# Mutating a minibinder against a PAS fold domain

The target, from a Haloarculaceae PAS fold domain protein: MGRRDDLADCLVAGPETFRRRFPTVVERYDLAARTDAFDDGIEAFDAPTVLPAGERVEGWTRELVWRLWLLDDAIVGLTLSGPAYQDNPIQYVNRRFRDLTGYSLEEALDENPRFLQGPDTEPGPVADLREATAIWERVTVELRNYRRDGTPFRNRVSLAPITGPDGSVTHWLGIQRQVGDERE

The starting 70-residue binder: HRTIAELRAQIRHLEPAIAYLSSPEGRRRARRRSRRGGSSPARARRRLRRFRRILRDLRRALRELEELQQ

Co-folded model of the target and the binder:
């Protein structure tokens, strides 16, 4: 099982499993992580943003934002979004995602990540993403995305569903990394 | 706390998903995913049972809220 799968399994896990696995995953893959903040625990965490419409980040969402924030500087971009029935509105993106795409947190909040798509984005991978969110399935695709300035890049995107206590999907984890050079 | 509008939105999402998973096209695509990712027929059946349970629970919750608001 590779880095992407191990990271996804860790980040979507319940709180006890996350706390047990996170140090191991960080060490195994040499991820840049806020290890002091992890040791301090979530009780010390002031979320760097509020949800759209001014709602405070609380409960399960606060836990998930904390996890991604611990990995702000990891080599992969990370997104947290809400459920598909709300059109997957972004609730947090780590610093690496912001550096990769050129979008700020404020610009990404409450948007569906399709804003990264553009005129030459492949329809096959897009359909695969849509199917995965509809049926709560994990998926990995590569597709042509566009930075804020319009520069194309090839994005390897994984989506993983995050479930609540009743087994329904409450959030989606996204993992993004630029692969290959997209030269015009 | 869940609202009637939220419950209706969740139901509107899940009904087409169940229909799709049960359809010939949905079954064909599940077979392709199985070859790629090692998914099994048992996993596909568990997903459909899970979706039907959640839909049943959502419909019950919606009826209860509608009754309380009458």
């Amino acid at each position: 099982m590779g880095r992407r799968d191990d990271l996804a399994d860790c980040l979507v896990a319940g709180p006890e499993t996350f706390r047990r696995r996170f140090p191991t995953v960080v060490e195994r893959y040499d991820l840049a992580a806020r290890t002091d903040a992890f040791d301090d625990g979530i009780e010390a965490f002031d979320a760097p943003t509020v949800l759209p419409a001014g709602e405070r980040v609380e409960g399960w969402t606060r836990e998930l934002v904390w996890r991604l924030w611990l990995l702000d500087d990891a080599i992969v971009g990370l997104t947290l979004s809400g459920p598909a029935y709300q059109d997957n509105p972004i609730q947090y993106v780590n610093r690496r995602f912001r550096d990769l795409t050129g979008y700020s947190l404020e610009e990404a909040l409450d948007e569906n990540p399709r804003f990264l798509q553009g005129p030459d984005t492949e329809p096959g991978p897009v359909a695969d993403l849509r199917e995965a969110t509809a049926i709560w399935e994990r998926v990995t695709v590569e597709l042509r995305n566009y930075r804020r300035d319009g520069t194309p890049f090839r994005n390897r995107v994984s989506l993983a569903p995050i479930t609540g206590p009743d087994g329904s999907v409450t959030h989606w984890l996204g993992i993004q990394r630029q692969v290959g050079d997209e030269r015009e | 706390h869940r609202t009637i509008a939220e419950l209706r939105a969740q139901i509107r999402h899940l009904e087409p998903a169940i229909a799709y998973l049960s359809s010939p096209e949905g079954r064909r695509r599940a077979r392709r995913r199985s070859r790629r990712g090692g998914s099994s027929p048992a996993r596909a059946r568990r997903r459909l049972r899970r979706f039907r349970r959640i839909l049943r629970d959502l419909r019950r919750a919606l009826r209860e809220l509608e009754e309380l608001q009458q």

The site comprised the target's helical stretch from Asp128 to Ile135, the adjoining Trp136 and Glu137, and loops at Ala84–Tyr85 and Asp166–Val169. The binder's first and third helices covered the hydrophobic side chains, while arginines from its second and third paired with the glutamates. All structures were modeled, so read every effect on binding as a prediction.

Each variant was built on, and compared with, the best design so far, the incumbent.

## L21N + R50Q + R53K

Predicted binding was much weaker. In the starting binder, Leu21 had rested on the target's Ile135, Arg50 had lain against Trp136 and hydrogen-bonded to the Gly167 backbone, and Arg53 had reached the Asp166 backbone. The variant could not be placed reliably, though polar asparagine is a plausible mismatch for Ile135.

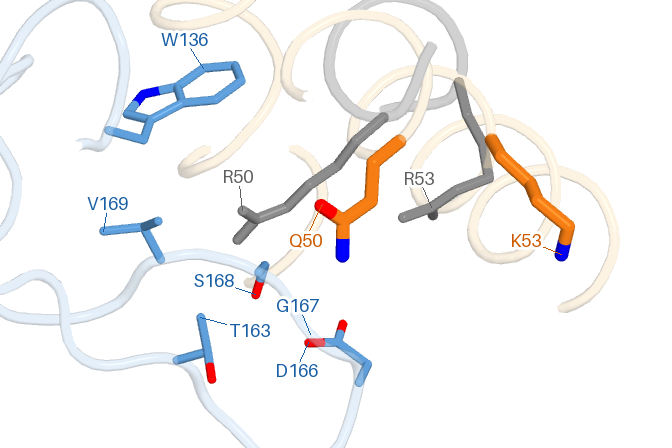
R50Q and R53K near the target's Trp136, Asp166 and Gly167, with old side chains gray, new ones orange and target residues blue. The close-ups each come from a single predicted structure, whose polar contacts are dashed; a bond that most other predictions lack is treated as absent in the text.

## Q10N + R47Y + R50Q

The calculation disfavored this variant. The binder's Tyr47 still touched the target's Glu137, but a neutral ring could not replace arginine's salt bridge. Gln50 made no lasting contact, and Asn10 only grazed Tyr85, where glutamine had packed. Losing positive charge beside an acidic surface may have contributed.

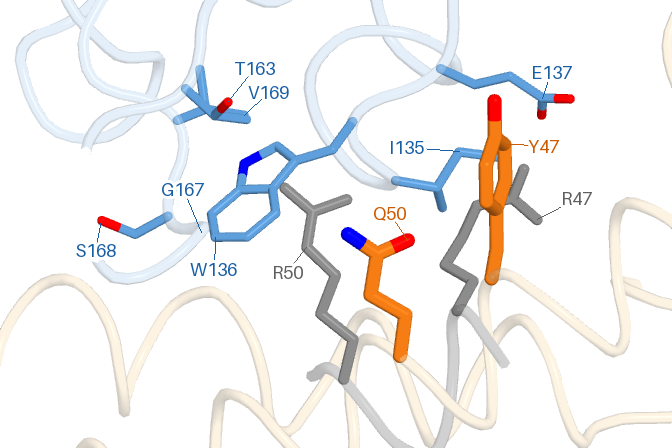
R47Y and R50Q beside the target's Trp136, Glu137 and Gly167.

## Q10M + R50E + F51G

These mutations were predicted to destabilize the complex severely. The binder's Met10 kept the packing on the target's Tyr85, but Glu50 and Gly51 disengaged and the binder shifted. Removing the Phe51 ring stripped cover from the target's Ile135 and Trp136, and glycine probably also loosened the helix.

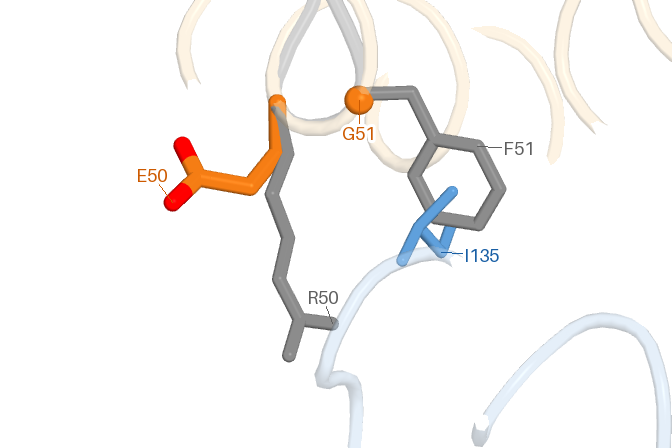
R50E and F51G near the target's Ile135, with the old binder superimposed on the new pose.

## H13Y + R43K + R53Y

This combination was predicted to be very damaging. The binder's Tyr13 packed on the target's Ala84, Tyr85 and Ala134 as histidine had, but lacked its hydrogen bond to the Ala134 backbone. Tyr53 likewise lost the bond to Asp166, while position 43 stayed uninvolved. Aromatic bulk apparently did not compensate for those polar contacts.

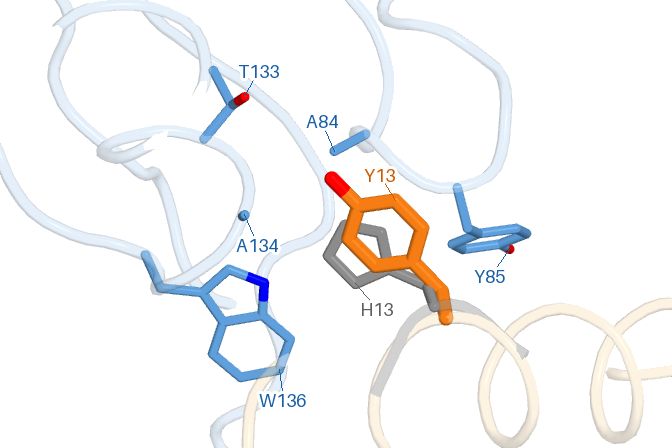
H13Y among the target's Ala84, Tyr85 and Ala134.

## Q10D + P16A + S22Q

Predicted binding was stronger, and this variant became the incumbent. The binder's Asp10 only brushed the target's Tyr85, and positions 16 and 22 made no persistent contact. The binder's His13, however, traded Ala84 and Tyr85 for packing on Trp136, gaining hydrogen bonds to that residue and the Thr133 backbone, while Arg50 left Trp136. Replacing proline may have regularized the first helix, but no mutation was tested alone.

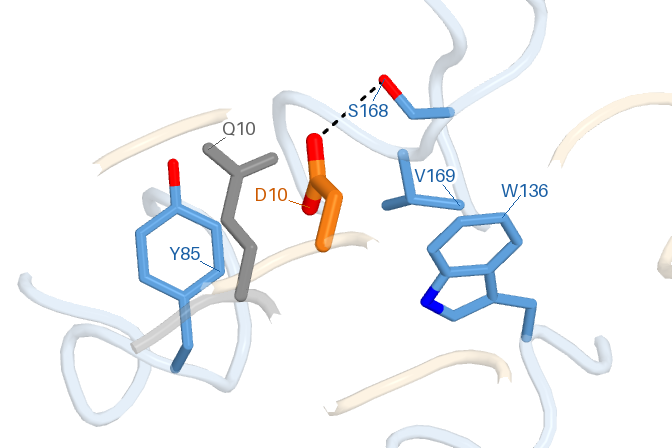
Q10D near the target's Tyr85, Trp136 and Ser168.

## E6D + A17F + Y20R

The calculation strongly disfavored these changes and yielded no trustworthy pose. The binder's Tyr20 had both hydrogen-bonded to the target's Glu131 and packed against it and Ile135, a dual role arginine might fill poorly. Phenylalanine may also have crowded Ala134 and Ile135, which Ala17 had just touched. The binder's Glu6 had been peripheral.

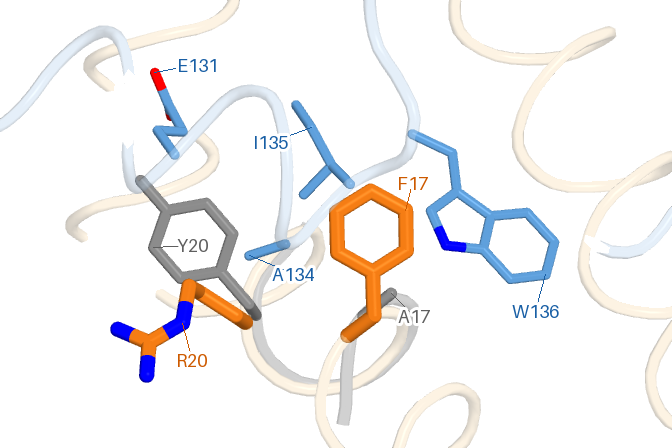
Y20R and A17F near the target's Glu131, Ala134 and Ile135, with the variant overlaid on the earlier design's pose.

## E6L + L14M + R29K

A large destabilization was predicted. The incumbent's Leu14 had packed on the target's Trp136, its Arg29 had bridged Asp128 and Glu131, and its Glu6 had skimmed Tyr85. Two substitutions were conservative, and without a dependable pose the cause remained unclear.

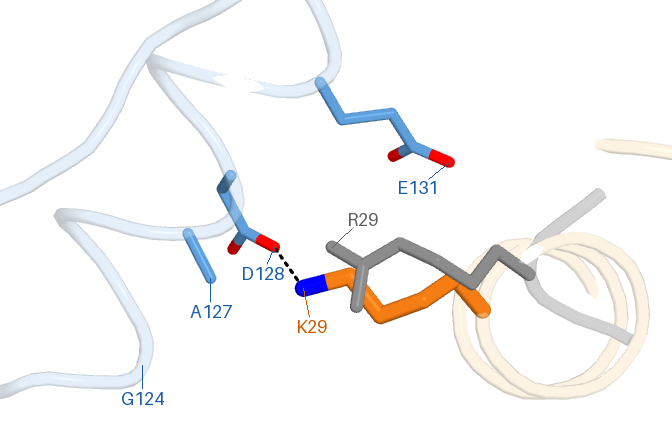
R29K beside the target's Asp128 and Glu131.

## R2K + R32Y + G38R

This set was predicted to stabilize the complex and was carried forward. The binder's Lys2 preserved the salt bridge to the target's Asp166 and added a hydrogen bond to Ser168. Arg38 brought positive charge into glancing contact with the target's Glu137, Val139 and Thr140, whereas position 32 still had no stable partner. Either new contact could have helped.

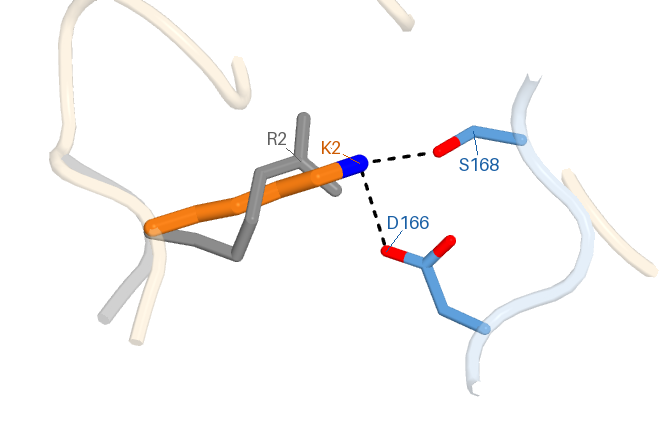
R2K beside the target's Asp166 and Ser168.

## A9F + L14V + F51L

Predicted binding was weaker. The binder's Phe9 extended its packing from the target's Tyr85 to Ala84, and Val14 still met Trp136, but Leu51 scarcely reached Ile135 and Trp136. Despite added packing elsewhere, the result suggested, as had the glycine variant, that position 51 benefited from a large ring.

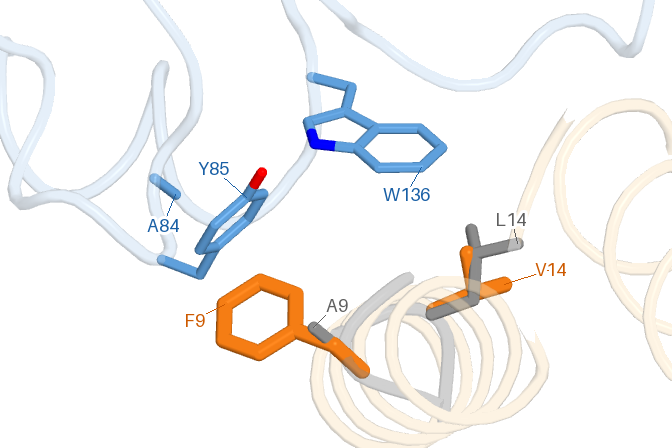
A9F and L14V against the target's Ala84, Tyr85 and Trp136.

## E6L + R29K + R38K

The variant was heavily disfavored by the calculation. The binder's Leu6 packed on the target's Tyr85, Lys29 retained the salt bridges to Asp128 and Glu131, and Lys38 lost only light contacts. These differences did not explain the drop. Both variants carrying E6L + R29K fared badly, but the two mutations were never separated.

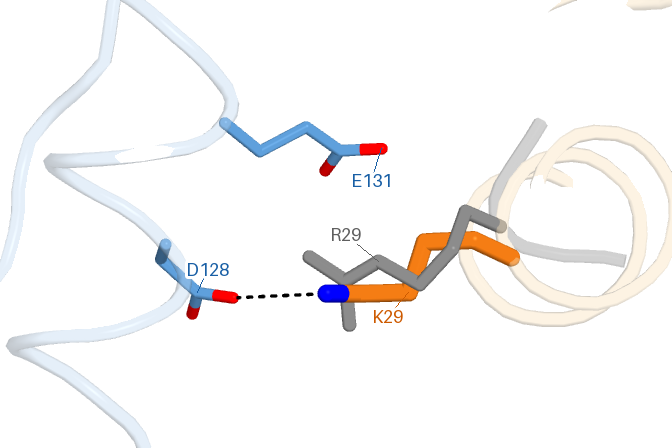
R29K facing the target's Asp128 and Glu131.

## L14V + A17V + I54Q

Here predicted binding fell sharply, and no convincing pose emerged. The binder's Leu14, Ala17 and Ile54 had lain against the target's Trp136, Ala134 and Gly167, respectively. Valine favors helices less than leucine or alanine, and glutamine made a nonpolar contact polar, so both folding and packing may have suffered.

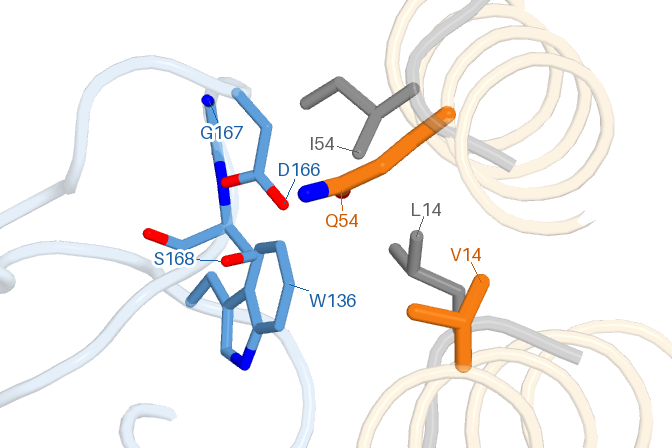
I54Q and L14V near the target's Trp136 and Gly167.

## E6W + H13F + R33Y

These substitutions were predicted to be highly damaging, leaving the pose uncertain. Phenylalanine lacks the ring nitrogens that suited the binder's His13 to hydrogen bonding at the target's Thr133, Ala134 and Trp136. Tyrosine could not reproduce Arg33's salt bridge to Glu131, and tryptophan added bulk where Glu6 had grazed Tyr85.

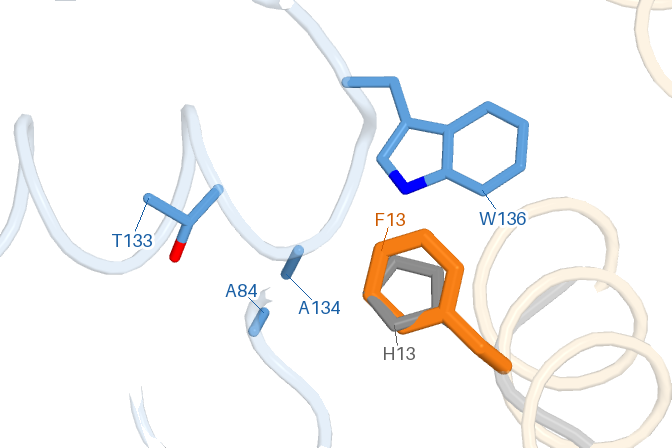
H13F near the target's Thr133, Ala134 and Trp136, with the variant placed on the earlier design's pose.

## R29Y + R47N + R50S

The complex was predicted to be far less stable. The binder's Tyr29 and Asn47 formed hydrogen bonds to the target's Asp128 and Glu137 in place of salt bridges, and Ser50 lost a faint contact with Gly167. Other binder arginines picked up those carboxylates, but apparently could not offset the removal of three positive charges.

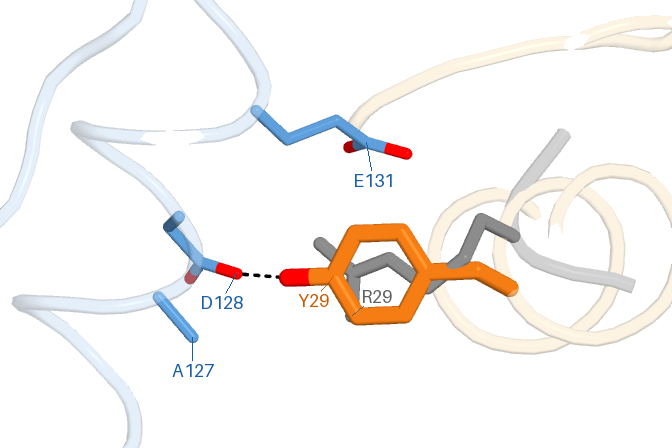
R29Y beside the target's Asp128 and Glu131.

## A9L + A17S + R38H

Predicted binding weakened greatly. The binder's Leu9 still packed on the target's Tyr85, but His38 lost hold. Ser17 hydrogen-bonded to the target's Ala134 backbone, while His13 lost its bonds to Thr133 and Ala134, suggesting that serine competed with histidine. The bond from the binder's Lys2 to Ser168 also disappeared.

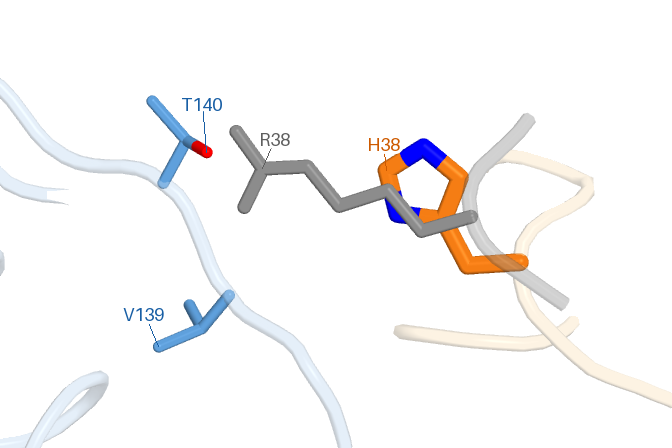
R38H near the target's Val139 and Thr140.

## L21Y + R29Y + R50T

The calculation went strongly against this variant and could not position it with confidence. Tyrosine may have fitted poorly where the binder's Leu21 met the target's Ile135. Position 29 again lost the charge that complemented Asp128 and Glu131, while threonine replaced an arginine that had only skimmed Gly167.

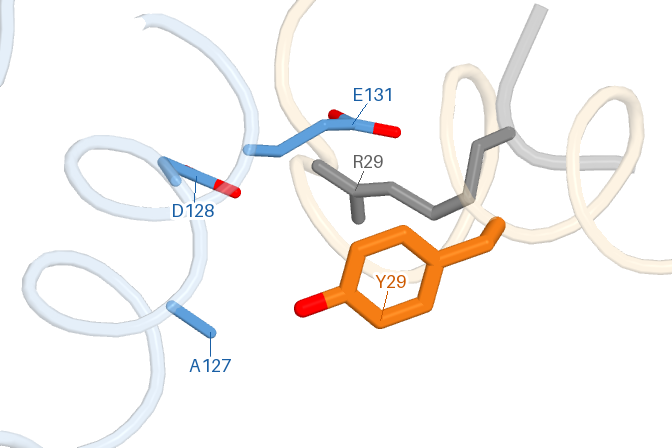
R29Y near the target's Asp128 and Glu131, with the variant superimposed on the earlier design's pose.

## The resulting design

The best design combined Q10D + P16A + S22Q with R2K + R32Y + G38R: HKTIAELRADIRHLEAAIAYLQSPEGRRRARYRSRRGRSSPARARRRLRRFRRILRDLRRALRELEELQQ

Its predicted binding was much stronger than the starting binder's, and its interface was modeled with confidence.

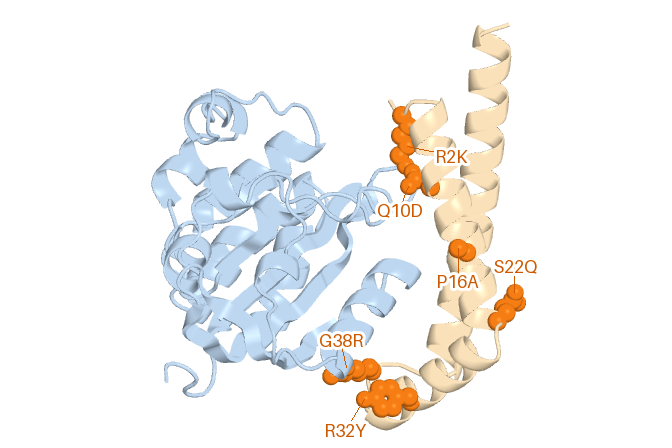
The final complex, with the target pale blue, the binder pale orange and side chains differing from the start as orange spheres.

## What this target wants from a binder

The predictions favored hydrophobic cover for the target's Ile135 and Trp136, supplied by the binder's Leu14, Leu21 and Phe51. Alongside these, the binder's Ala9 rested on Tyr85, and Ile54 and Leu58 on the Asp166–Gly167 loop. They also favored side chains that both pack and hydrogen-bond: the binder's His13 at the target's Thr133, Ala134 and Trp136, and Tyr20 at Glu131.

Around that center, the models favored positive partners for the target's acids: Arg29 for Asp128 and Glu131, Arg33 for Glu131, Arg47 for Glu137 and Lys2 for Asp166. The binder's Asp10 remained close to the target's Asp166, a possible repulsion.

The predictions argued against shrinking Phe51, replacing His13 with a larger aromatic, enlarging Ala17 or neutralizing the interface arginines. Because mutations always came in threes, these preferences are inferences from combinations.